# A nanobody against an ArsR family regulator

The target was a bacterial regulatory protein of the ArsR family, from Pseudomonadota.

Target sequence: MSEKTTHPSVEEIELSAVLAALVDAKRRYIVQEFLKLEKGTERHCSAFNLNLSKATTSHHFRKLREAGLISQTDLGNRSVATLRYDDIEQRFPGLLALIANEDNDGVTS

Starting nanobody, numbered sequentially along its chain: EVQLVESGGGLVQTGDSLRLSCAASGSIFSLSNVAWFRQAPGKQRELVARVFSQGGTLYADFAKVRFTISRDTAKQTVYLQMSSLRPEDTAVYYCAVESSNYYYWGQGTQVTVSS

Here is the predicted structure of the unmutated complex.
């Protein structure tokens, strides 16, 4: 019963928070990579090859989680994330499509 | 209760084109994101393309230039136009409707590209 990682409910997801999280190109890249997977697929943050420190990567995932773009599940000594696809589609129809169509060449540097 | 039927697969030669079709019962396609996936033997299923209910498309990197996904809501059909086919495109191709918390999958259609 240790659910310390909090997420906004669908109704608590605010446009301003989502937009603030998506200002950073690396966070948009993370969302794009999730969109290339089957809906609901879980990934550890290291799977994204961001070439960033562990602390910086965790910061990005935390910003996405706090905005309601991803859900993180604690599995003990590691955590996995998934895109909150249905929730974002419900709250902001068309947003994921915009992110998906963005050209993000070179972001991983 | 959603039934998806893929068609249009077959044996073709390198460089050929194919158009895959995915037909659904009811009007589910007009309100849903729809995706094509493919799976080669012994490999994980991978996204080929997605069309969003609000418009817009997403392609896997290997598909961006050679494949086009489109939707005909009047016919409740989603298409995958494949051109410049290569042997590495050989796989079973699946249509999926991405409804809330569920996927509805077809049985798949085989595409085999000979050299």

All structures and effects described here came from computation, not from experiment.

## CDR2 and the target's helices

We began with Leu58Thr, in the binder's CDR2, where leucine packed against target Leu35, Lys36 and Ala100. This was predicted to destabilize the complex greatly. No reliable binding pose emerged, perhaps because threonine brought a hydroxyl into a largely nonpolar contact.

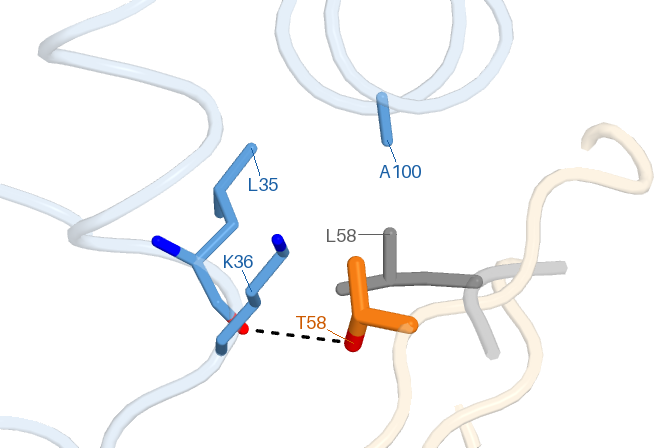
Leu58Thr beside target Leu35, Lys36 and Ala100, with the old side chain gray, the new one orange and target residues blue. Here and below, any dashes link polar atoms that lie close in one sampled model; the text follows the consensus of the predictions, so the two can differ.

Next came Gly56Phe in CDR2 with Ser99Asn in CDR3. The glycine grazed target Asn101, and the serine's backbone hydrogen-bonded to target Lys39. The pair was predicted to stabilize the complex, and this design became the parent sequence. Asn99 kept the backbone bond, while Phe56 lay against target Ala97, Leu98 and Asn101. Covering that helical surface plausibly helped, though neither substitution was tested alone.

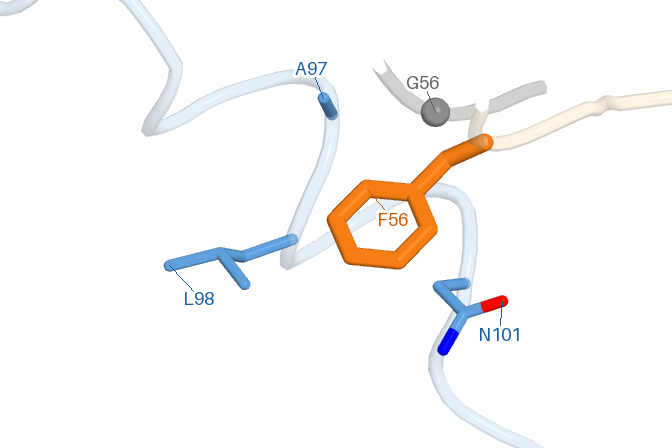
Gly56Phe with target Ala97, Leu98 and Asn101.

Phe52Leu and Phe56Leu replaced neighboring CDR2 rings, the first resting on target Leu96, Ala97 and Ala100, the second on Ala97, Leu98 and Asn101. The prediction was a large destabilization, with no dependable pose. Leucines may have been too small to cover the same surface.

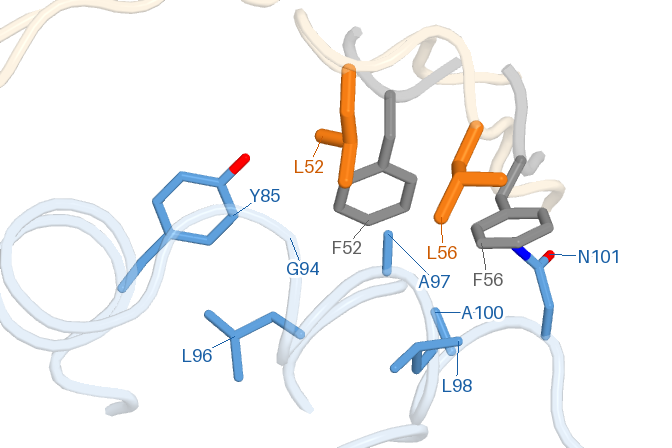
Phe52Leu and Phe56Leu near target Leu96, Ala97, Leu98, Ala100 and Asn101.

## CDR3 at the target's Lys39, and the CDR2 contacts

Tyr103Phe removed the hydroxyl from a CDR3 ring that leaned on target Lys39. It was predicted to destabilize the complex. Phe103 made no lasting target contact, although binder Gln54 and the Thr57 backbone gained hydrogen bonds to target Glu89 and Asn101, respectively. The hydroxyl may have helped seat the ring by the lysine.

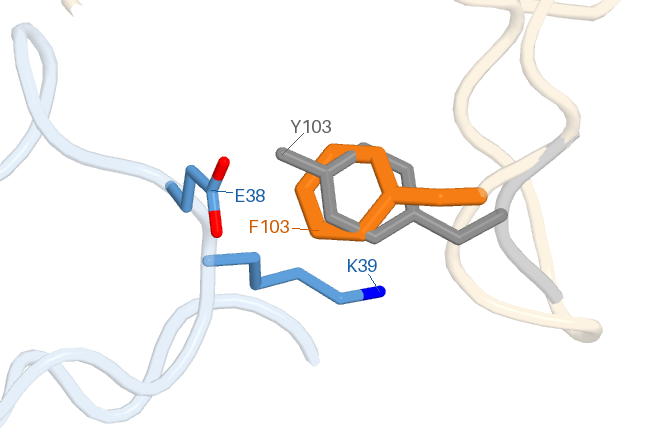
Tyr103Phe near target Glu38 and Lys39, with the old binder superimposed on the new pose.

Back in CDR2, Phe52Tyr accompanied Leu58Ile. The ring had covered target Leu96, Ala97 and Ala100, and the leucine touched Leu35, Lys36 and Ala100. Conservative as they looked, together they were predicted to destabilize the complex severely, leaving the pose uncertain. A buried hydroxyl or altered branching could have been responsible.

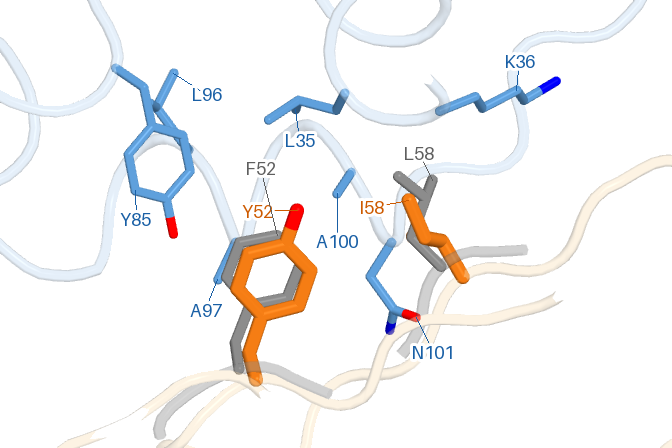
Phe52Tyr and Leu58Ile near target Leu35, Lys36, Leu96, Ala97 and Ala100.

What about Phe56Trp, enlarging the ring on target Ala97, Leu98 and Asn101? A large loss of stability was predicted. Tryptophan still reached Ala97 and Leu98 but lost Asn101, suggesting that the bulkier ring fitted this helix less well.

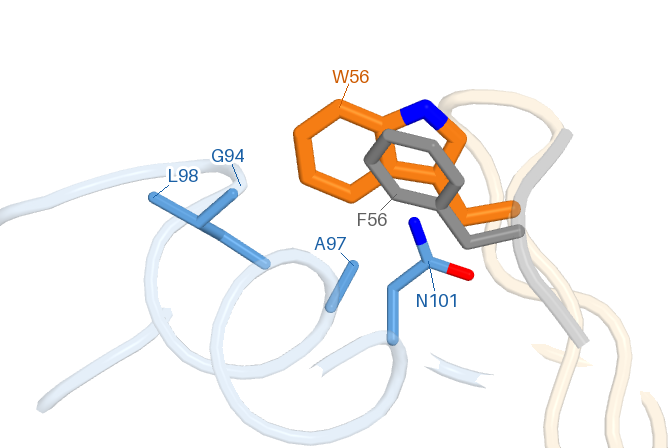
Phe56Trp with target Gly94, Ala97, Leu98 and Asn101.

## Across the three loops

Asn33Thr, Leu58Val and Tyr103Asp came together. In CDR1, Asn33 hydrogen-bonded to target Tyr85 and Glu89; Leu58 sat on target Leu35, Lys36 and Ala100, and Tyr103 on Lys39. The combination was predicted to be strongly destabilizing. No pose could be trusted, and this design alone could not tell us which substitution mattered.

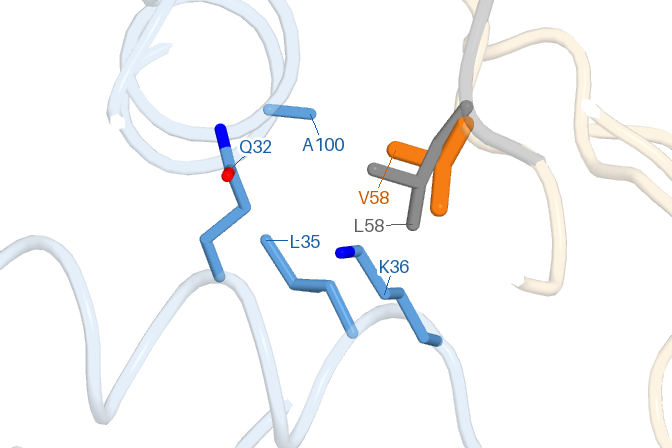
Leu58Val, overlaid on the earlier pose, near target Gln32, Leu35, Lys36 and Ala100.

Phe52Tyr returned, now with Leu58Phe, altering both binder residues that met target Ala100. These were predicted to destabilize the complex greatly, and the pose was unresolved. The tyrosine was common to both such pairings, but crowding at position 58 was also possible.

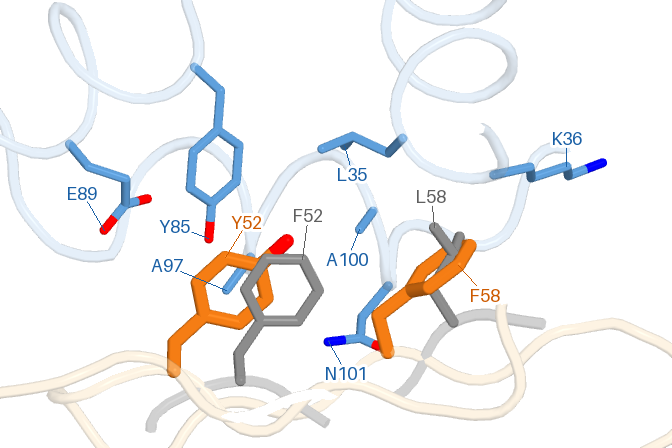
Phe52Tyr and Leu58Phe near target Leu35, Lys36, Ala97 and Ala100.

Tyr59Asp and Tyr103Leu exchanged a CDR2 tyrosine that brushed target Lys36 and the CDR3 tyrosine against Lys39. Predicted stability fell steeply. Asp59 still only brushed Lys36, forming no salt bridge, while Leu103 had no consistent target contact. Losing the packing on Lys39 probably contributed.

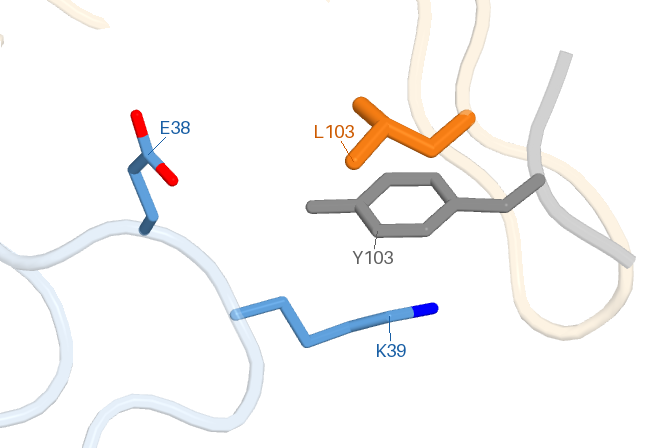
Tyr103Leu with target Glu38 and Lys39.

We then came to Asn33Ile, Asn99His and Ser100Tyr. Binder Asn33 bonded to target Tyr85 and Glu89, the Asn99 backbone bonded to Lys39, and Ser100 touched Asp86. The trio was predicted to destabilize the complex severely, without a credible pose. Isoleucine could not supply asparagine's side-chain hydrogen bonds, though the bulkier CDR3 residues might also have interfered.

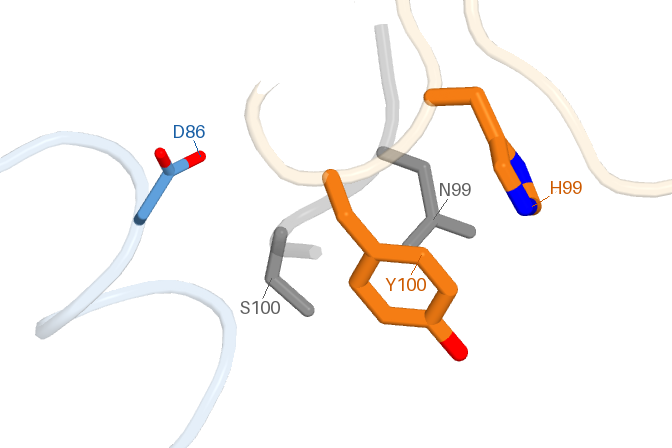
Ser100Tyr and Asn99His near target Asp86.

## Around the target's Lys36 and Lys39

Leu58Pro changed the binder residue lying across target Leu35, Lys36 and Ala100. The predicted result was a much less stable complex. Proline retained only Ala100. Its ring apparently could not reach Leu35 and Lys36, and may have strained the backbone.

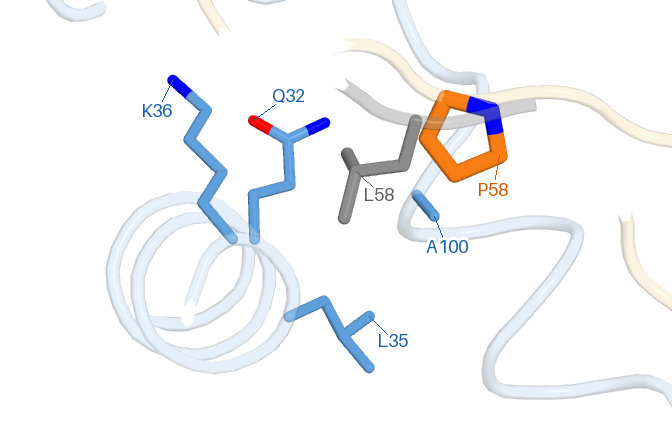
Leu58Pro with target Gln32, Leu35, Lys36 and Ala100.

Tyr59Val and Glu98Arg involved marginal contacts: binder Tyr59 with target Lys36, and CDR3's Glu98 with Lys39 and Tyr85. They were predicted to destabilize the complex heavily, and no clear pose remained. Such faint contacts explained little, although arginine might have been repelled by Lys39.

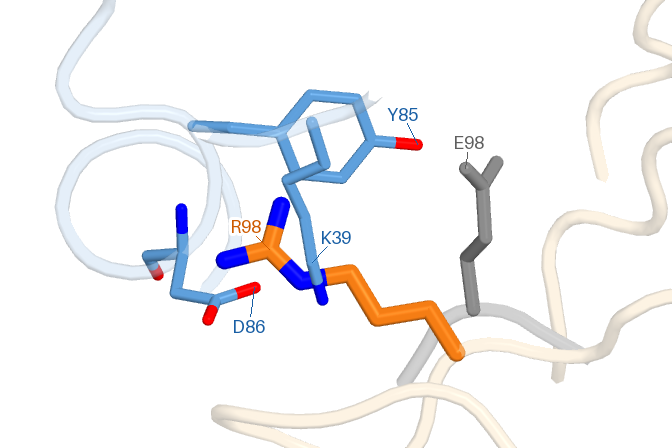
Glu98Arg, overlaid on the earlier pose, near target Lys39, Tyr85 and Asp86.

Phe56Trp was paired with Tyr103Val, replacing the rings on the target's Ala97 patch and on Lys39. This was predicted to destabilize the complex. Trp56 held only Ala97 and Val103 scarcely reached Lys39, while binder Phe52 picked up target Leu35. Thinner packing at both substituted sites fitted the loss, but the contacts did not clearly explain why it was milder than with tryptophan alone.

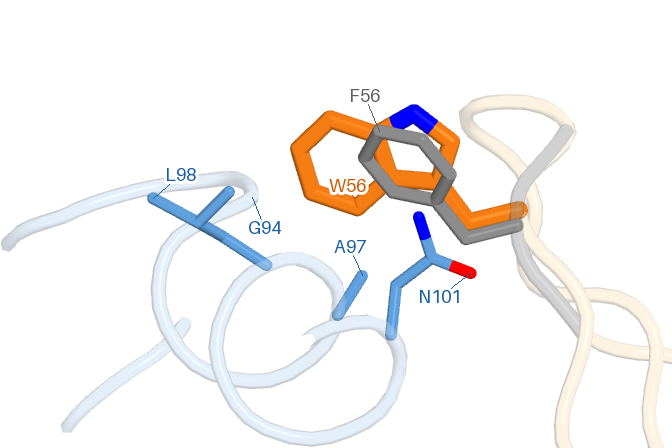
Phe56Trp with target Gly94, Ala97, Leu98 and Asn101.

## The CDR2 patch and CDR3

Phe56Ile, Leu58Phe and Glu98Thr altered the binder's packing on the target's Ala97 and Leu35 patches, along with its light touch on Lys39 and Tyr85. A large destabilization was predicted, with no settled pose. Removing one ring and adding another nearby may have spoiled the fit, though the causes could not be separated.

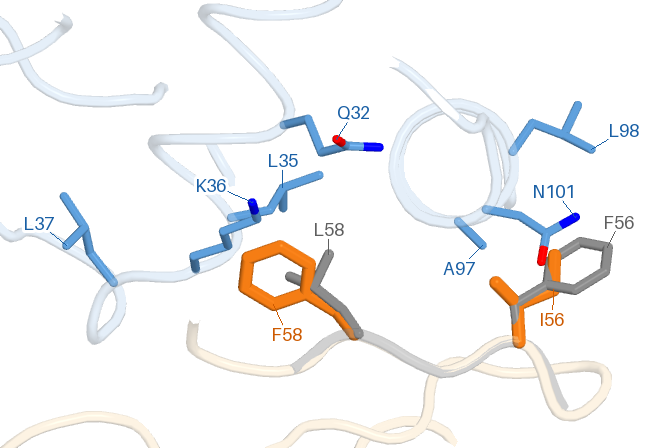
Leu58Phe and Phe56Ile, overlaid on the earlier pose, near target Leu35, Lys36, Ala97, Leu98 and Asn101.

Leu58Val, by itself, shortened the side chain on target Leu35, Lys36 and Ala100. It was predicted to stabilize the complex and was carried into the parent sequence. Valine kept Leu35 and Lys36, and binder Phe52 now reached Leu35 too, perhaps because it had more room. Threonine had nearly the same shape but the opposite effect, pointing to a need for nonpolar character. The earlier loss with valine therefore probably came from its companions.

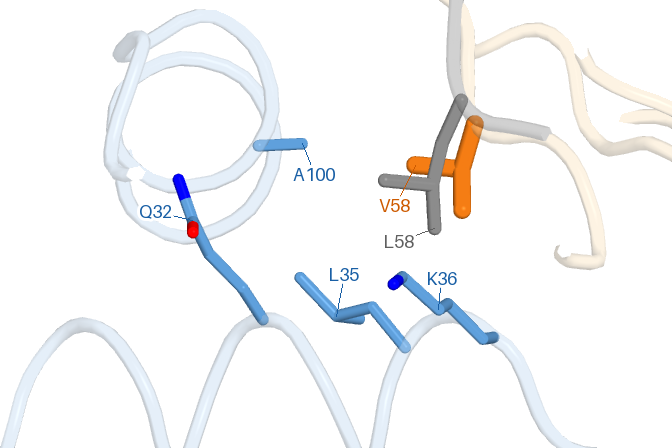
Leu58Val with target Gln32, Leu35, Lys36 and Ala100.

Val34Thr in CDR1 joined Ser100Ile and Asn101Gly in CDR3. Of these binder residues, only Ser100 had a steady partner, target Asp86. The set was predicted to stabilize the complex, giving a new parent sequence. Ile100 spread across target Asp86, Glu89 and Gln90, and the Gly101 backbone hydrogen-bonded to Asp86. Binder Arg50 gained a hydrogen bond to target Tyr85, while Thr34 stayed off the interface. Broader packing and a more flexible loop may have helped, but no substitution was isolated.

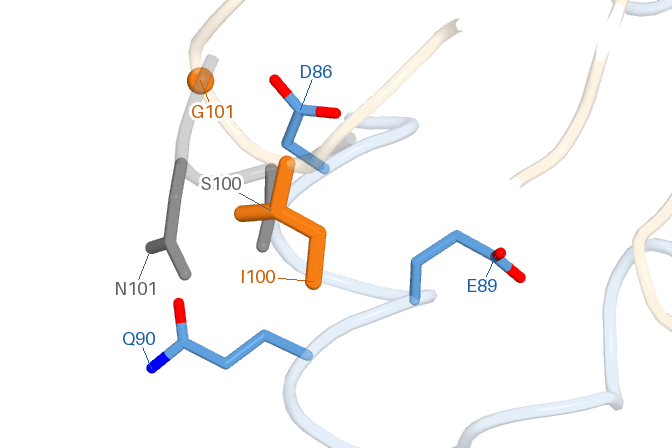
Ser100Ile and Asn101Gly with target Asp86, Glu89 and Gln90.

Tyr103Asp, on its own, put a carboxylate in place of the ring against target Lys39. It was predicted to destabilize the complex greatly, and no convincing pose was found. An opposite charge apparently could not replace tyrosine's packing against the lysine.

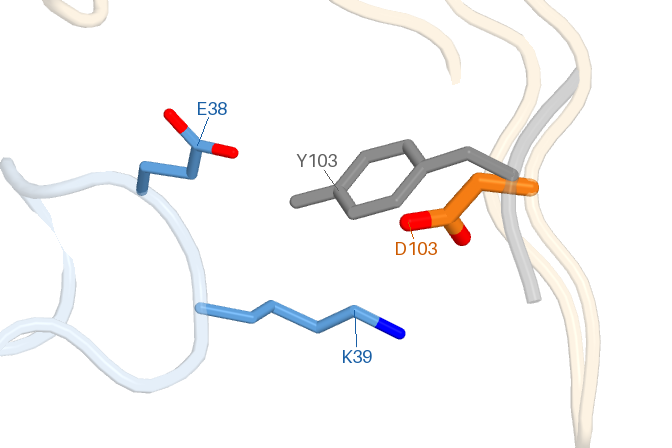
Tyr103Asp, overlaid on the earlier pose, near target Glu38 and Lys39.

## What this target wants

The best design carried Val34Thr, Gly56Phe, Leu58Val, Ser99Asn, Ser100Ile and Asn101Gly. It was predicted to form a far more stable complex than the starting nanobody, with a confidently modelled interface.

Final sequence: EVQLVESGGGLVQTGDSLRLSCAASGSIFSLSNTAWFRQAPGKQRELVARVFSQGFTVYADFAKVRFTISRDTAKQTVYLQMSSLRPEDTAVYYCAVENIGYYYWGQGTQVTVSS

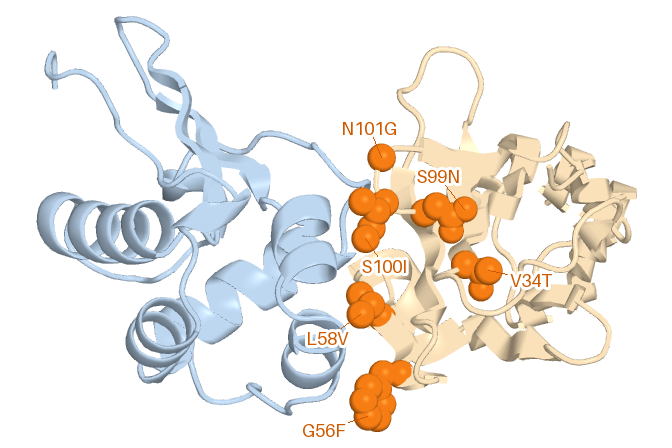
The whole final complex, with the target pale blue, the binder pale orange and side chains that differ from the start as orange spheres.

The predictions favored a closely fitted, nonpolar CDR2. Binder Phe52 covered target Leu35, Leu96, Ala97 and Ala100, Phe56 met Ala97 and Asn101, and compact Val58 finally touched Leu35, Lys36 and Ala100. In CDR3, they favored Tyr103 against target Lys39 and, as part of a group, Ile100 and Gly101 at Asp86.

Polar contacts completed the modelled interface. Binder Asn33 bonded to target Tyr85 and Glu89, Arg50 to Tyr85 and the Leu35 and Leu37 backbone, and the Asn99 backbone to Lys39. In the framework, never varied, Arg45 and Asp61 formed salt bridges with target Glu38 and Lys36, respectively.

The predictions argued against tryptophan at binder position 56, threonine or proline at 58, and phenylalanine or aspartate at 103. Replacing Asn33 or Phe52 also looked risky, although both were changed only in combinations.